Scientist: The target is a histidine kinase from Aliidiomarina, possibly just one domain of it: MSALDTNLLEQYTDMLGIKGLRDSLNMFIELMPEYMQELDSVVHARDEQATRSQAHKMKGACRSLGFSGLAQPMEHIEKNRWTWEEVEQLLESWPNQLSQDIAQATAWLDAR

The starting design is an 85-residue minibinder: MKKEEEEESLEFSFKDKDGEEQEFELKVKVVKEDNKVDIVVKAINFNIEEVFIFEFELDGDYSLKEAFFFGYLPGILRIKKKYNQ

Modelled complex:
């Protein structure tokens, strides 16, 4: 259930303009490789608290720009019970979902 | 004791419910000290010289770049919400 909160994106467009929202999306795109690298690192170290903390940061960034579908796995890692195998499976699929959802947001912006 | 701080200014605008353009300078100050990050958002309305200030704190190891991201977008939404009440 991948979702883009277009109501939120419309609000940002009204206040920042298309360019301002695109600049915000570019900042998000720049942050995500660093966030994914850190998540990989703490998961490899099997550090549960650091893993939950990093997921919290990634959830917050995703929700700030309306990437609701990307936020859902991060909320699960932050708040729920899981196994390391489950987390590793989520990490295998999340980068592809990130690319797809970024493309949706970019297409949404380009159509405005 | 490491204390880092940075401030950036941005502008944003929107039409209020009466159709009047409201223009703001948003100043975002980030202060990082130990494992706490304080974000102070000050919005100055150019039209009526009204000032809005709000603060929030992030627990954890955040960079200054991250803190700006987390303060900037929610800040403008909070200001617009105040004007639509």
């Amino acid at each position: 259930m991948s979702a883009l909160d277009t109501n939120l994106l419309e609000q940002y467009t009204d206040m920042l303009g298309i360019k301002g929202l695109r600049d915000s999306l570019n900042m998000f795109i720049e942050l995500m490789p660093e966030y994914m690298q850190e998540l990989d690192s703490v998961v490899h170290a099997r550090d549960e608290q650091a893993t939950r903390s990093q997921a919290h940061k990634m959830k917050g960034a995703c929700r700030s720009l309306g990437f609701s579908g990307l936020a859902q796995p991060m909320e699960h890692i932050e708040k729920n019970r899981w196994t390391w195998e489950e987390v590793e499976q989520l990490l295998e699929s999340w980068p592809n979902q990130l690319s797809q959802d970024i493309a949706q947001a970019t297409a949404w912006l380009d159509a405005r | 004791m490491k204390k880092e701080e940075e401030e950036e200014s941005l502008e944003f605008s929107f039409k209020d419910k009466d159709g009047e353009e409201q223009e703001f300078e948003l100043k975002v100050k980030v202060v990082k000290e130990d494992n706490k990050v304080d974000i102070v958002v000050k919005a100055i309305n150019f039209n009526i010289e009204e000032v809005f200030i709000f603060e929030f704190e992030l627990d954890g190891d955040y960079s200054l770049k991250e803190a700006f991201f987390f303060g900037y977008l929610p800040g403008i939404l909070r200001i617009k919400k105040k004007y639509n009440q």

Where do they meet?

Colleague: On the target's helices. The binder's first helix lays F69, L73, I76 and L77 along a largely hydrophobic surface that includes target Y12, M15, M27, F28 and L65. Binder K65, E66 and K80 pair with target E30, K57 and D14, respectively, while the binder's first strand runs past target M15. These structures and all the binding effects are predictions, not measurements, and may be mistaken.

Scientist: Does binding survive the binder substitution E66I intact?

Colleague: No, it is predicted to weaken sharply. E66 packs against target Y35, hydrogen-bonds to it and forms a salt bridge with target K57. Isoleucine can make neither polar interaction, which may be why no reliable bound arrangement emerges. The starting design remains our reference, the best so far.

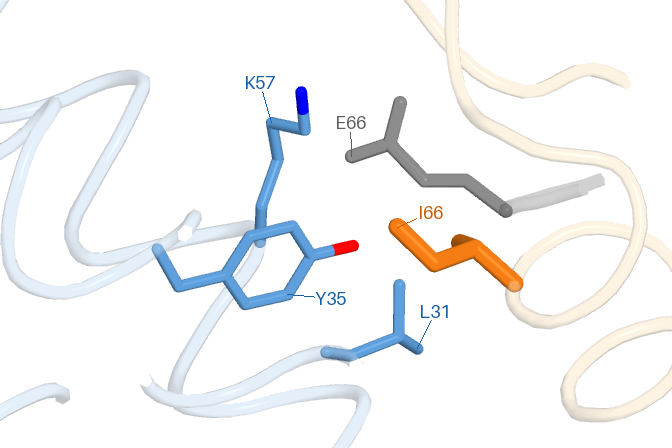
E66I overlaid on the earlier pose, with the old side chain gray, the new one orange and target L31, Y35 and K57 blue. In every panel, a dashed line is a polar contact in that particular model; a bond that most other predictions lack is treated as absent in the text.

Scientist: I'm curious whether E66V leaves the target bound more firmly than the reference does.

Colleague: No, far less firmly in the prediction, and the binder's placement is uncertain. Valine is shorter than glutamate and nonpolar, so it too has no polar group to offer target Y35 or K57.

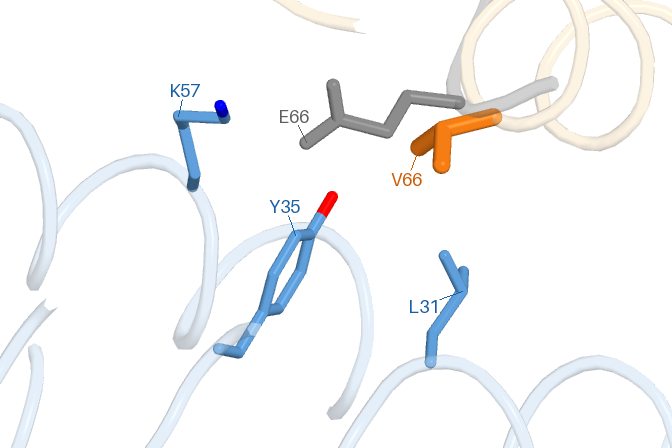
E66V overlaid on the earlier pose, beside target L31, Y35 and K57.

Scientist: What does F69D do to the strength of the complex?

Colleague: It is predicted to weaken it greatly. The binder's ring occupies a pocket lined by target M27, F28, L31, A61, S64 and L65. Aspartate yields no dependable pose, plausibly because burying a charge among mostly oily side chains is costly.

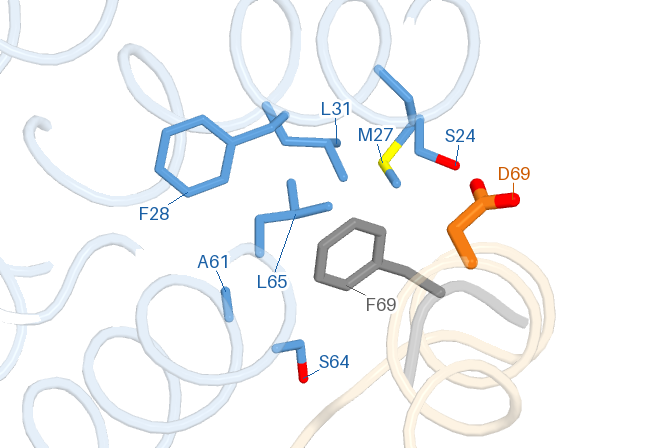
F69D among target M27, F28, L31, A61, S64 and L65.

Scientist: Is binding impaired by F70L with K80R?

Colleague: Not at all; predicted binding is greatly enhanced, and this becomes the reference. On the binder helix, F70 touched target G60 and A61, while the smaller leucine touches G60. R80 stays against target M15 but trades the D14 salt bridge for a hydrogen bond to Q11. Binder F68 gains target M27, as binder Y72 and L77 lose target L16 and L8. Leucine may fit better against the target helix, or arginine may offer better hydrogen-bond geometry, but neither substitution is isolated.

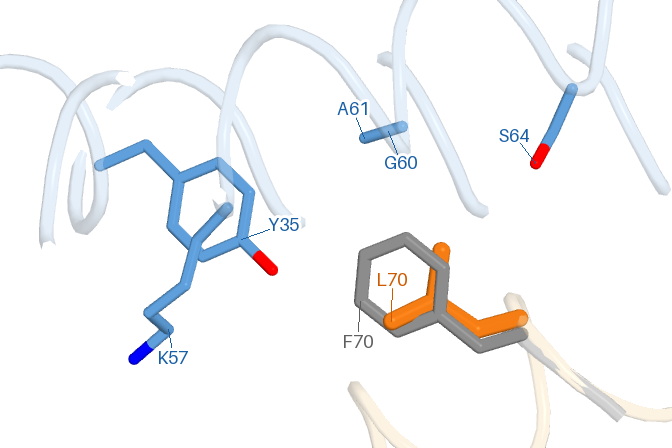
F70L near target K57, G60, A61 and S64.

Scientist: Does binding survive F12L, F14L and L73F together?

Colleague: No, it is expected to weaken severely, with no trustworthy docking. Binder F12 grazed target M15 and L16, F14 rested on M15, and L73 fitted against target Y12, S64 and L65. A ring at 73 may crowd the site while the strand loses coverage, but the effects can't be separated.

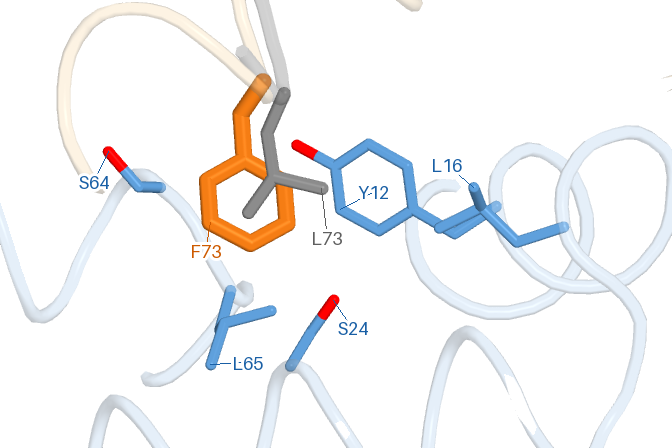
L73F beside target Y12, L16, S24, S64 and L65.

Scientist: Does I76A hold the target more firmly than the reference?

Colleague: No, much less firmly, as modelled. Isoleucine reaches from the binder helix to target Y12, M15 and L16. Alanine's methyl group is probably too small to fill that space, and no clear binding mode remains.

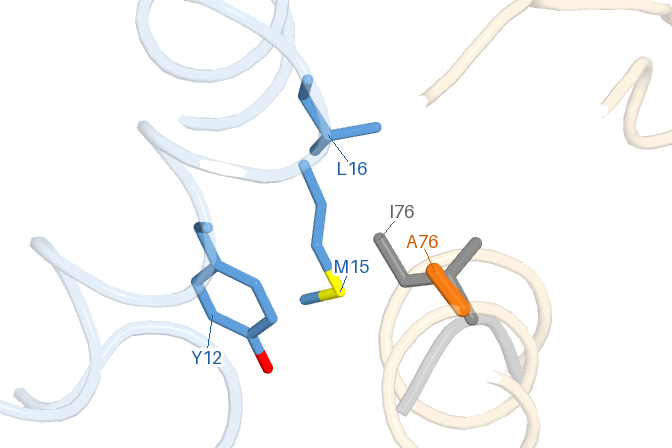
I76A facing target Y12, M15 and L16.

Scientist: What does F69S do to the complex?

Colleague: It greatly lowers its computed strength. Serine only brushes target M27, leaving the ring's pocket largely empty, and binder F68 loses M27. Serine is uncharged, so lost hydrophobic bulk appears damaging in itself.

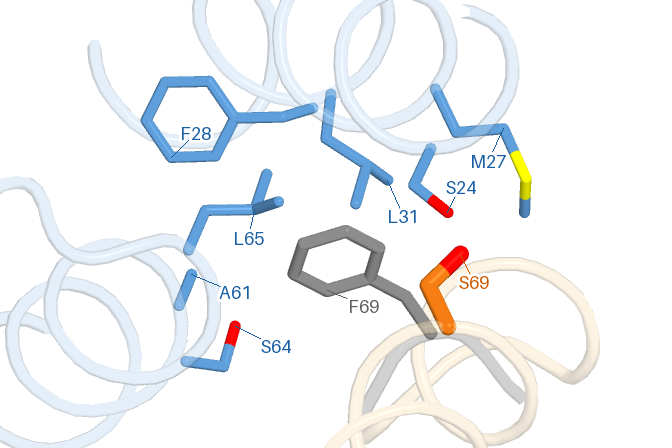
F69S among target M27, F28, L31, A61, S64 and L65.

Scientist: Is binding impaired by E66Q with L73I?

Colleague: Yes, heavily impaired in the prediction, with no settled pose. Glutamine can hydrogen-bond but cannot form a salt bridge with target K57. Isoleucine branches closer to the backbone than leucine and may fit poorly against target Y12, S64 and L65. Either or both could be responsible.

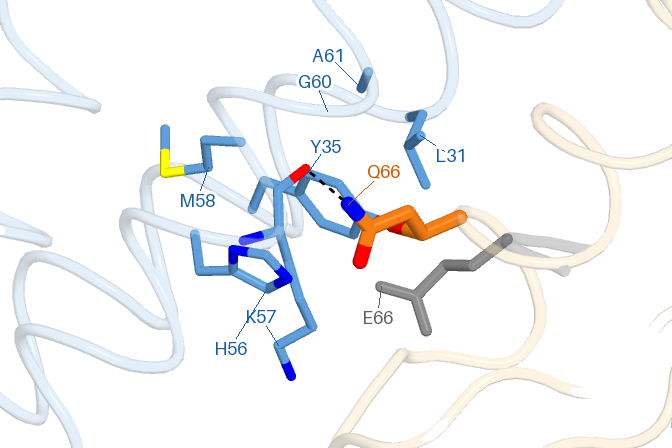
E66Q with target residues including L31, Y35, H56 and K57.

Scientist: Does binding come through F56M intact?

Colleague: Yes, and it is predicted to improve, so M56 joins the reference. Neither residue at this position on the binder's fourth strand touches the target consistently, and binder K65 loses its contact with target L31. The contacts don't explain the gain.

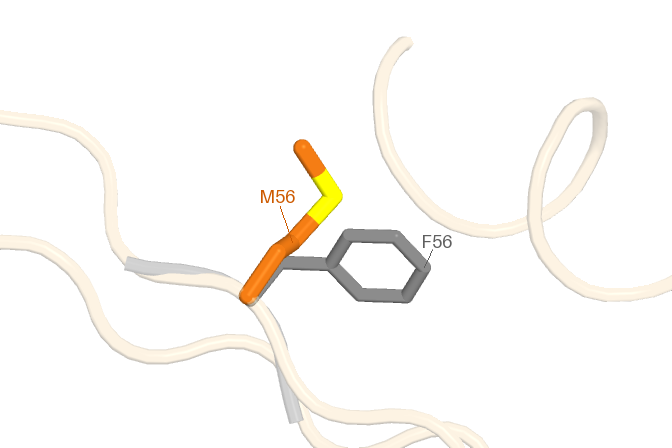
F56M, with no target residue near enough to be drawn.

Scientist: I'd appreciate your insight on whether F12L alone gives a firmer hold.

Colleague: No, the predicted hold is less firm. Leucine still meets target M15, but neighboring binder S13 loses its backbone hydrogen bond to that residue. Binder L73 also loses a backbone hydrogen bond to target Y12, and F69 loses target S64. Gains elsewhere, including a salt bridge from R80 to target D14, apparently don't compensate.

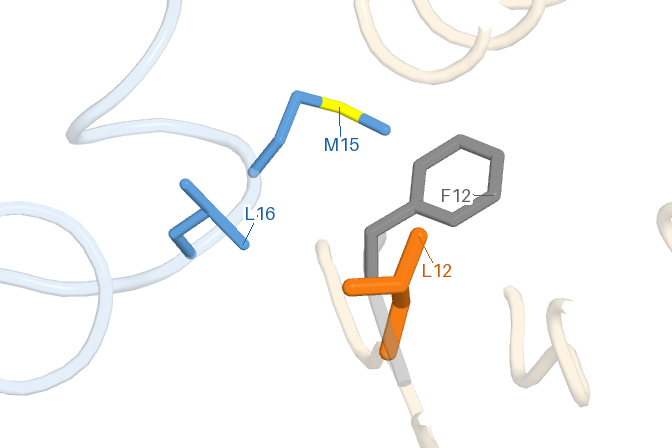
F12L beside target M15 and L16.

Scientist: What do E11P and D61S do to the strength of the complex?

Colleague: They strengthen it in the prediction, and both carry forward. In a binder loop, S61 keeps aspartate's backbone hydrogen bond to target K57 and adds another hydrogen bond to it. On the first strand, P11 skims target M15 and L16, where glutamate skimmed only L16. Binder K65 and L73 also pick up target L31 and S24. Serine's small hydroxyl side chain may help seat the loop, though proline could contribute too.

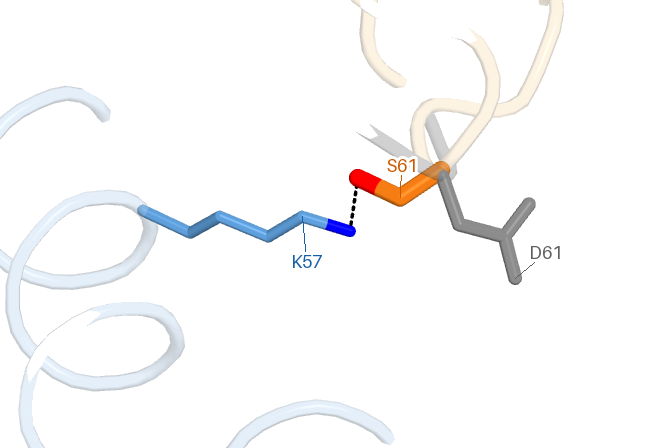
D61S next to target K57.

Scientist: Is binding impaired by F69M?

Colleague: Yes, predicted binding is badly impaired. Methionine reaches most of the same pocket, with a backbone hydrogen bond replacing the packing against target S64, but binder S61 loses its hydrogen bonds to target K57. A flexible chain probably fills this pocket less well than a flat, rigid ring.

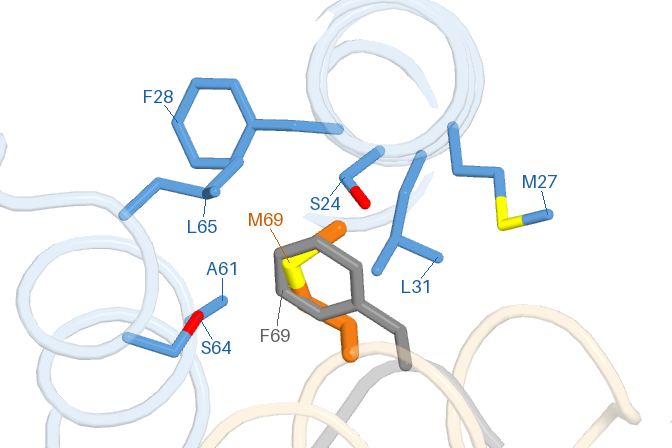
F69M among target M27, F28, L31, A61, S64 and L65.

Scientist: Does binding survive P11Q, S13M and F69W intact?

Colleague: No, it is computed to weaken greatly. Q11 loses proline's light contacts, while M13 keeps the backbone bond to target M15. Tryptophan retains the pocket contacts except target S64, but binder F68 loses target M27 and S61 loses a hydrogen bond to target K57. The larger ring may shift the helix, although this round doesn't isolate it.

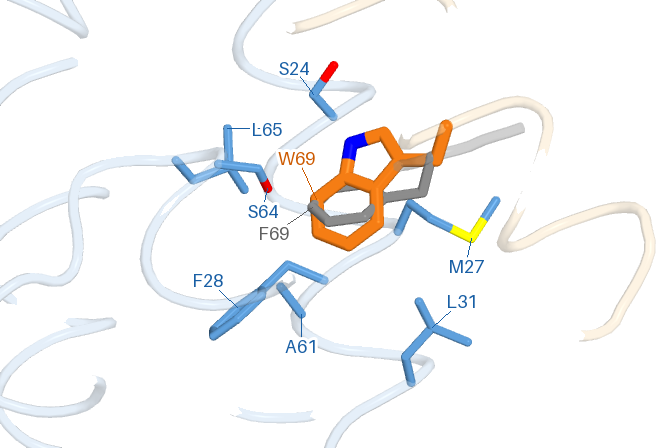
F69W among target M27, F28, L31, A61, S64 and L65.

Scientist: On the current reference, does F12L leave the target more firmly bound?

Colleague: No, again less firmly, as modelled. Leucine touches target L16 as well as M15, and binder F14 gains M15, but I76 loses target Y12. Removing the ring may subtly disturb the packing nearby.

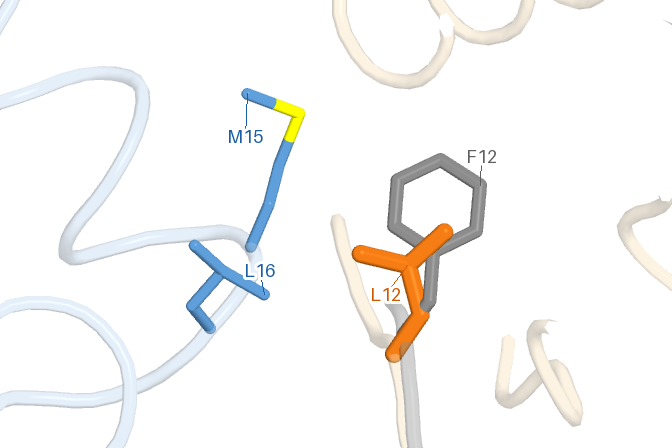
F12L with target M15 and L16.

Scientist: What do F12V and I76L do to binding strength?

Colleague: Nothing notable is predicted, so the reference stays. V12 only grazes target M15 and L16. L76 keeps both of those but loses target Y12, and binder F14 gains M15. Unlike alanine, leucine seems to supply enough bulk at 76, at least in this pairing.

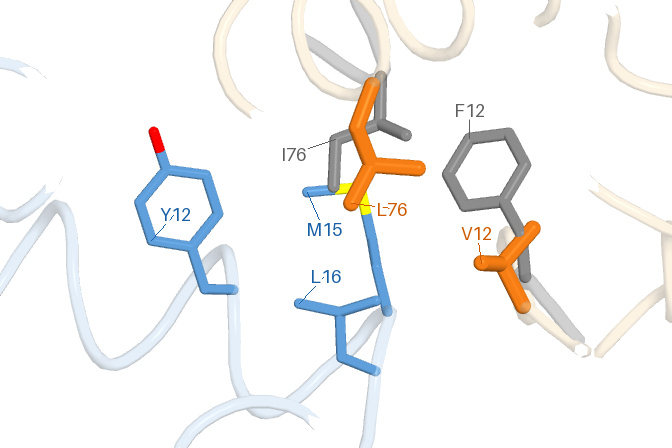
I76L and F12V around target Y12, M15 and L16.

Scientist: Is binding impaired by F12L, E21R and V40E together?

Colleague: Not at all; it is predicted to be enhanced, and all three enter the reference. On the binder's second strand, E21 had no lasting target contact, whereas R21 forms a salt bridge with target D14. Binder L12 stays on target M15, joined by F14. Position 40, on the third strand, makes no steady contact before or after. Since F12L alone did worse, the new charge pair is a plausible explanation, but V40E may matter too.

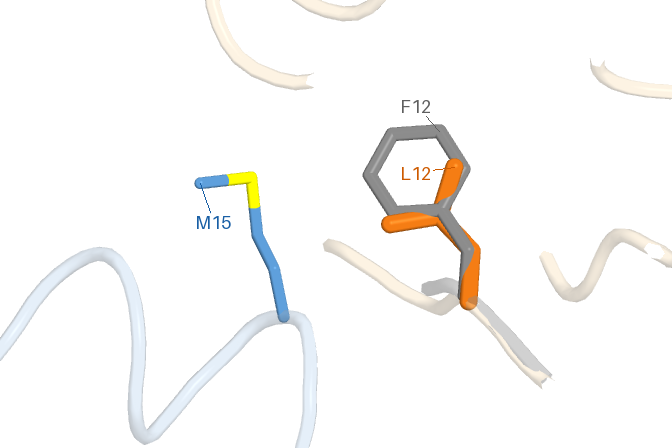
F12L beside target M15.

Scientist: Does binding survive S13N with E50V?

Colleague: No, it is expected to weaken drastically, with no convincing bound structure. Binder S13 bonded to target M15 through its backbone, which asparagine could also do, and E50, on the fourth strand, had no persistent target contact. The contacts leave this loss unexplained.

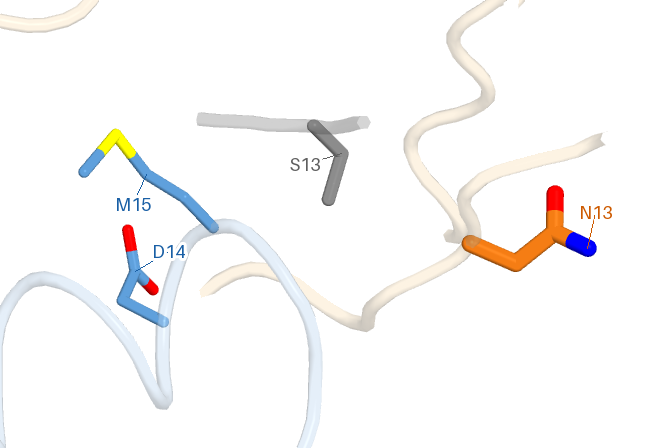
S13N overlaid on the earlier pose, near target D14 and M15.

Scientist: Which design comes out best overall?

Colleague: The one carrying E11P, F12L, E21R, V40E, F56M, D61S, F70L and K80R. Its interface is confidently modelled, and its predicted binding is far better than the starting design's: MKKEEEEESLPLSFKDKDGERQEFELKVKVVKEDNKVDIEVKAINFNIEEVFIFEMELDGSYSLKEAFFLGYLPGILRIRKKYNQ

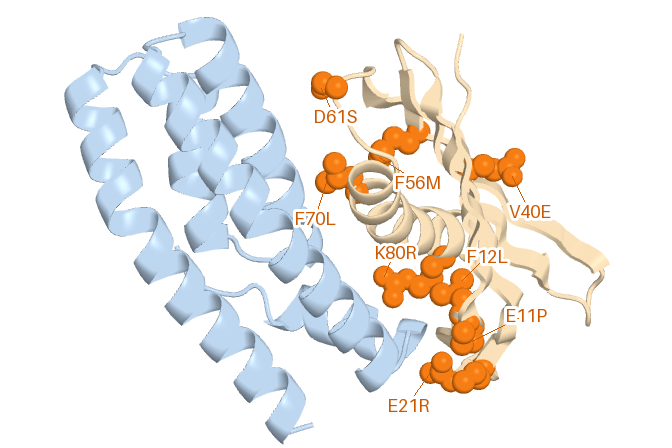
The whole final complex, with the target pale blue, the binder pale orange and side chains that differ from the start as orange spheres.

Scientist: So what does this target want from a binder?

Colleague: The predictions favor a helix with well-fitted hydrophobic side chains: phenylalanine at binder 69 in the pocket around target F28, leucine at 73, and a bulky aliphatic residue at 76 against target M15 and L16. They also favor glutamate at binder 66 for target Y35 and K57, and a strand whose backbone at 13 bonds to target M15, flanked by hydrophobic residues at 12 and 14.

Around that core, the favored designs have serine at 61 for target K57, leucine at 70 over target G60, and arginines at 21 and 80 for target D14 and Q11, though each arrived with other substitutions. The predictions argue against a small, charged or flexible residue at 69, a nonpolar one at 66, alanine at 76, and F12L on its own. Tryptophan at 69, glutamine at 66 and replacements at 73 also look unfavorable, but that evidence comes only from combinations.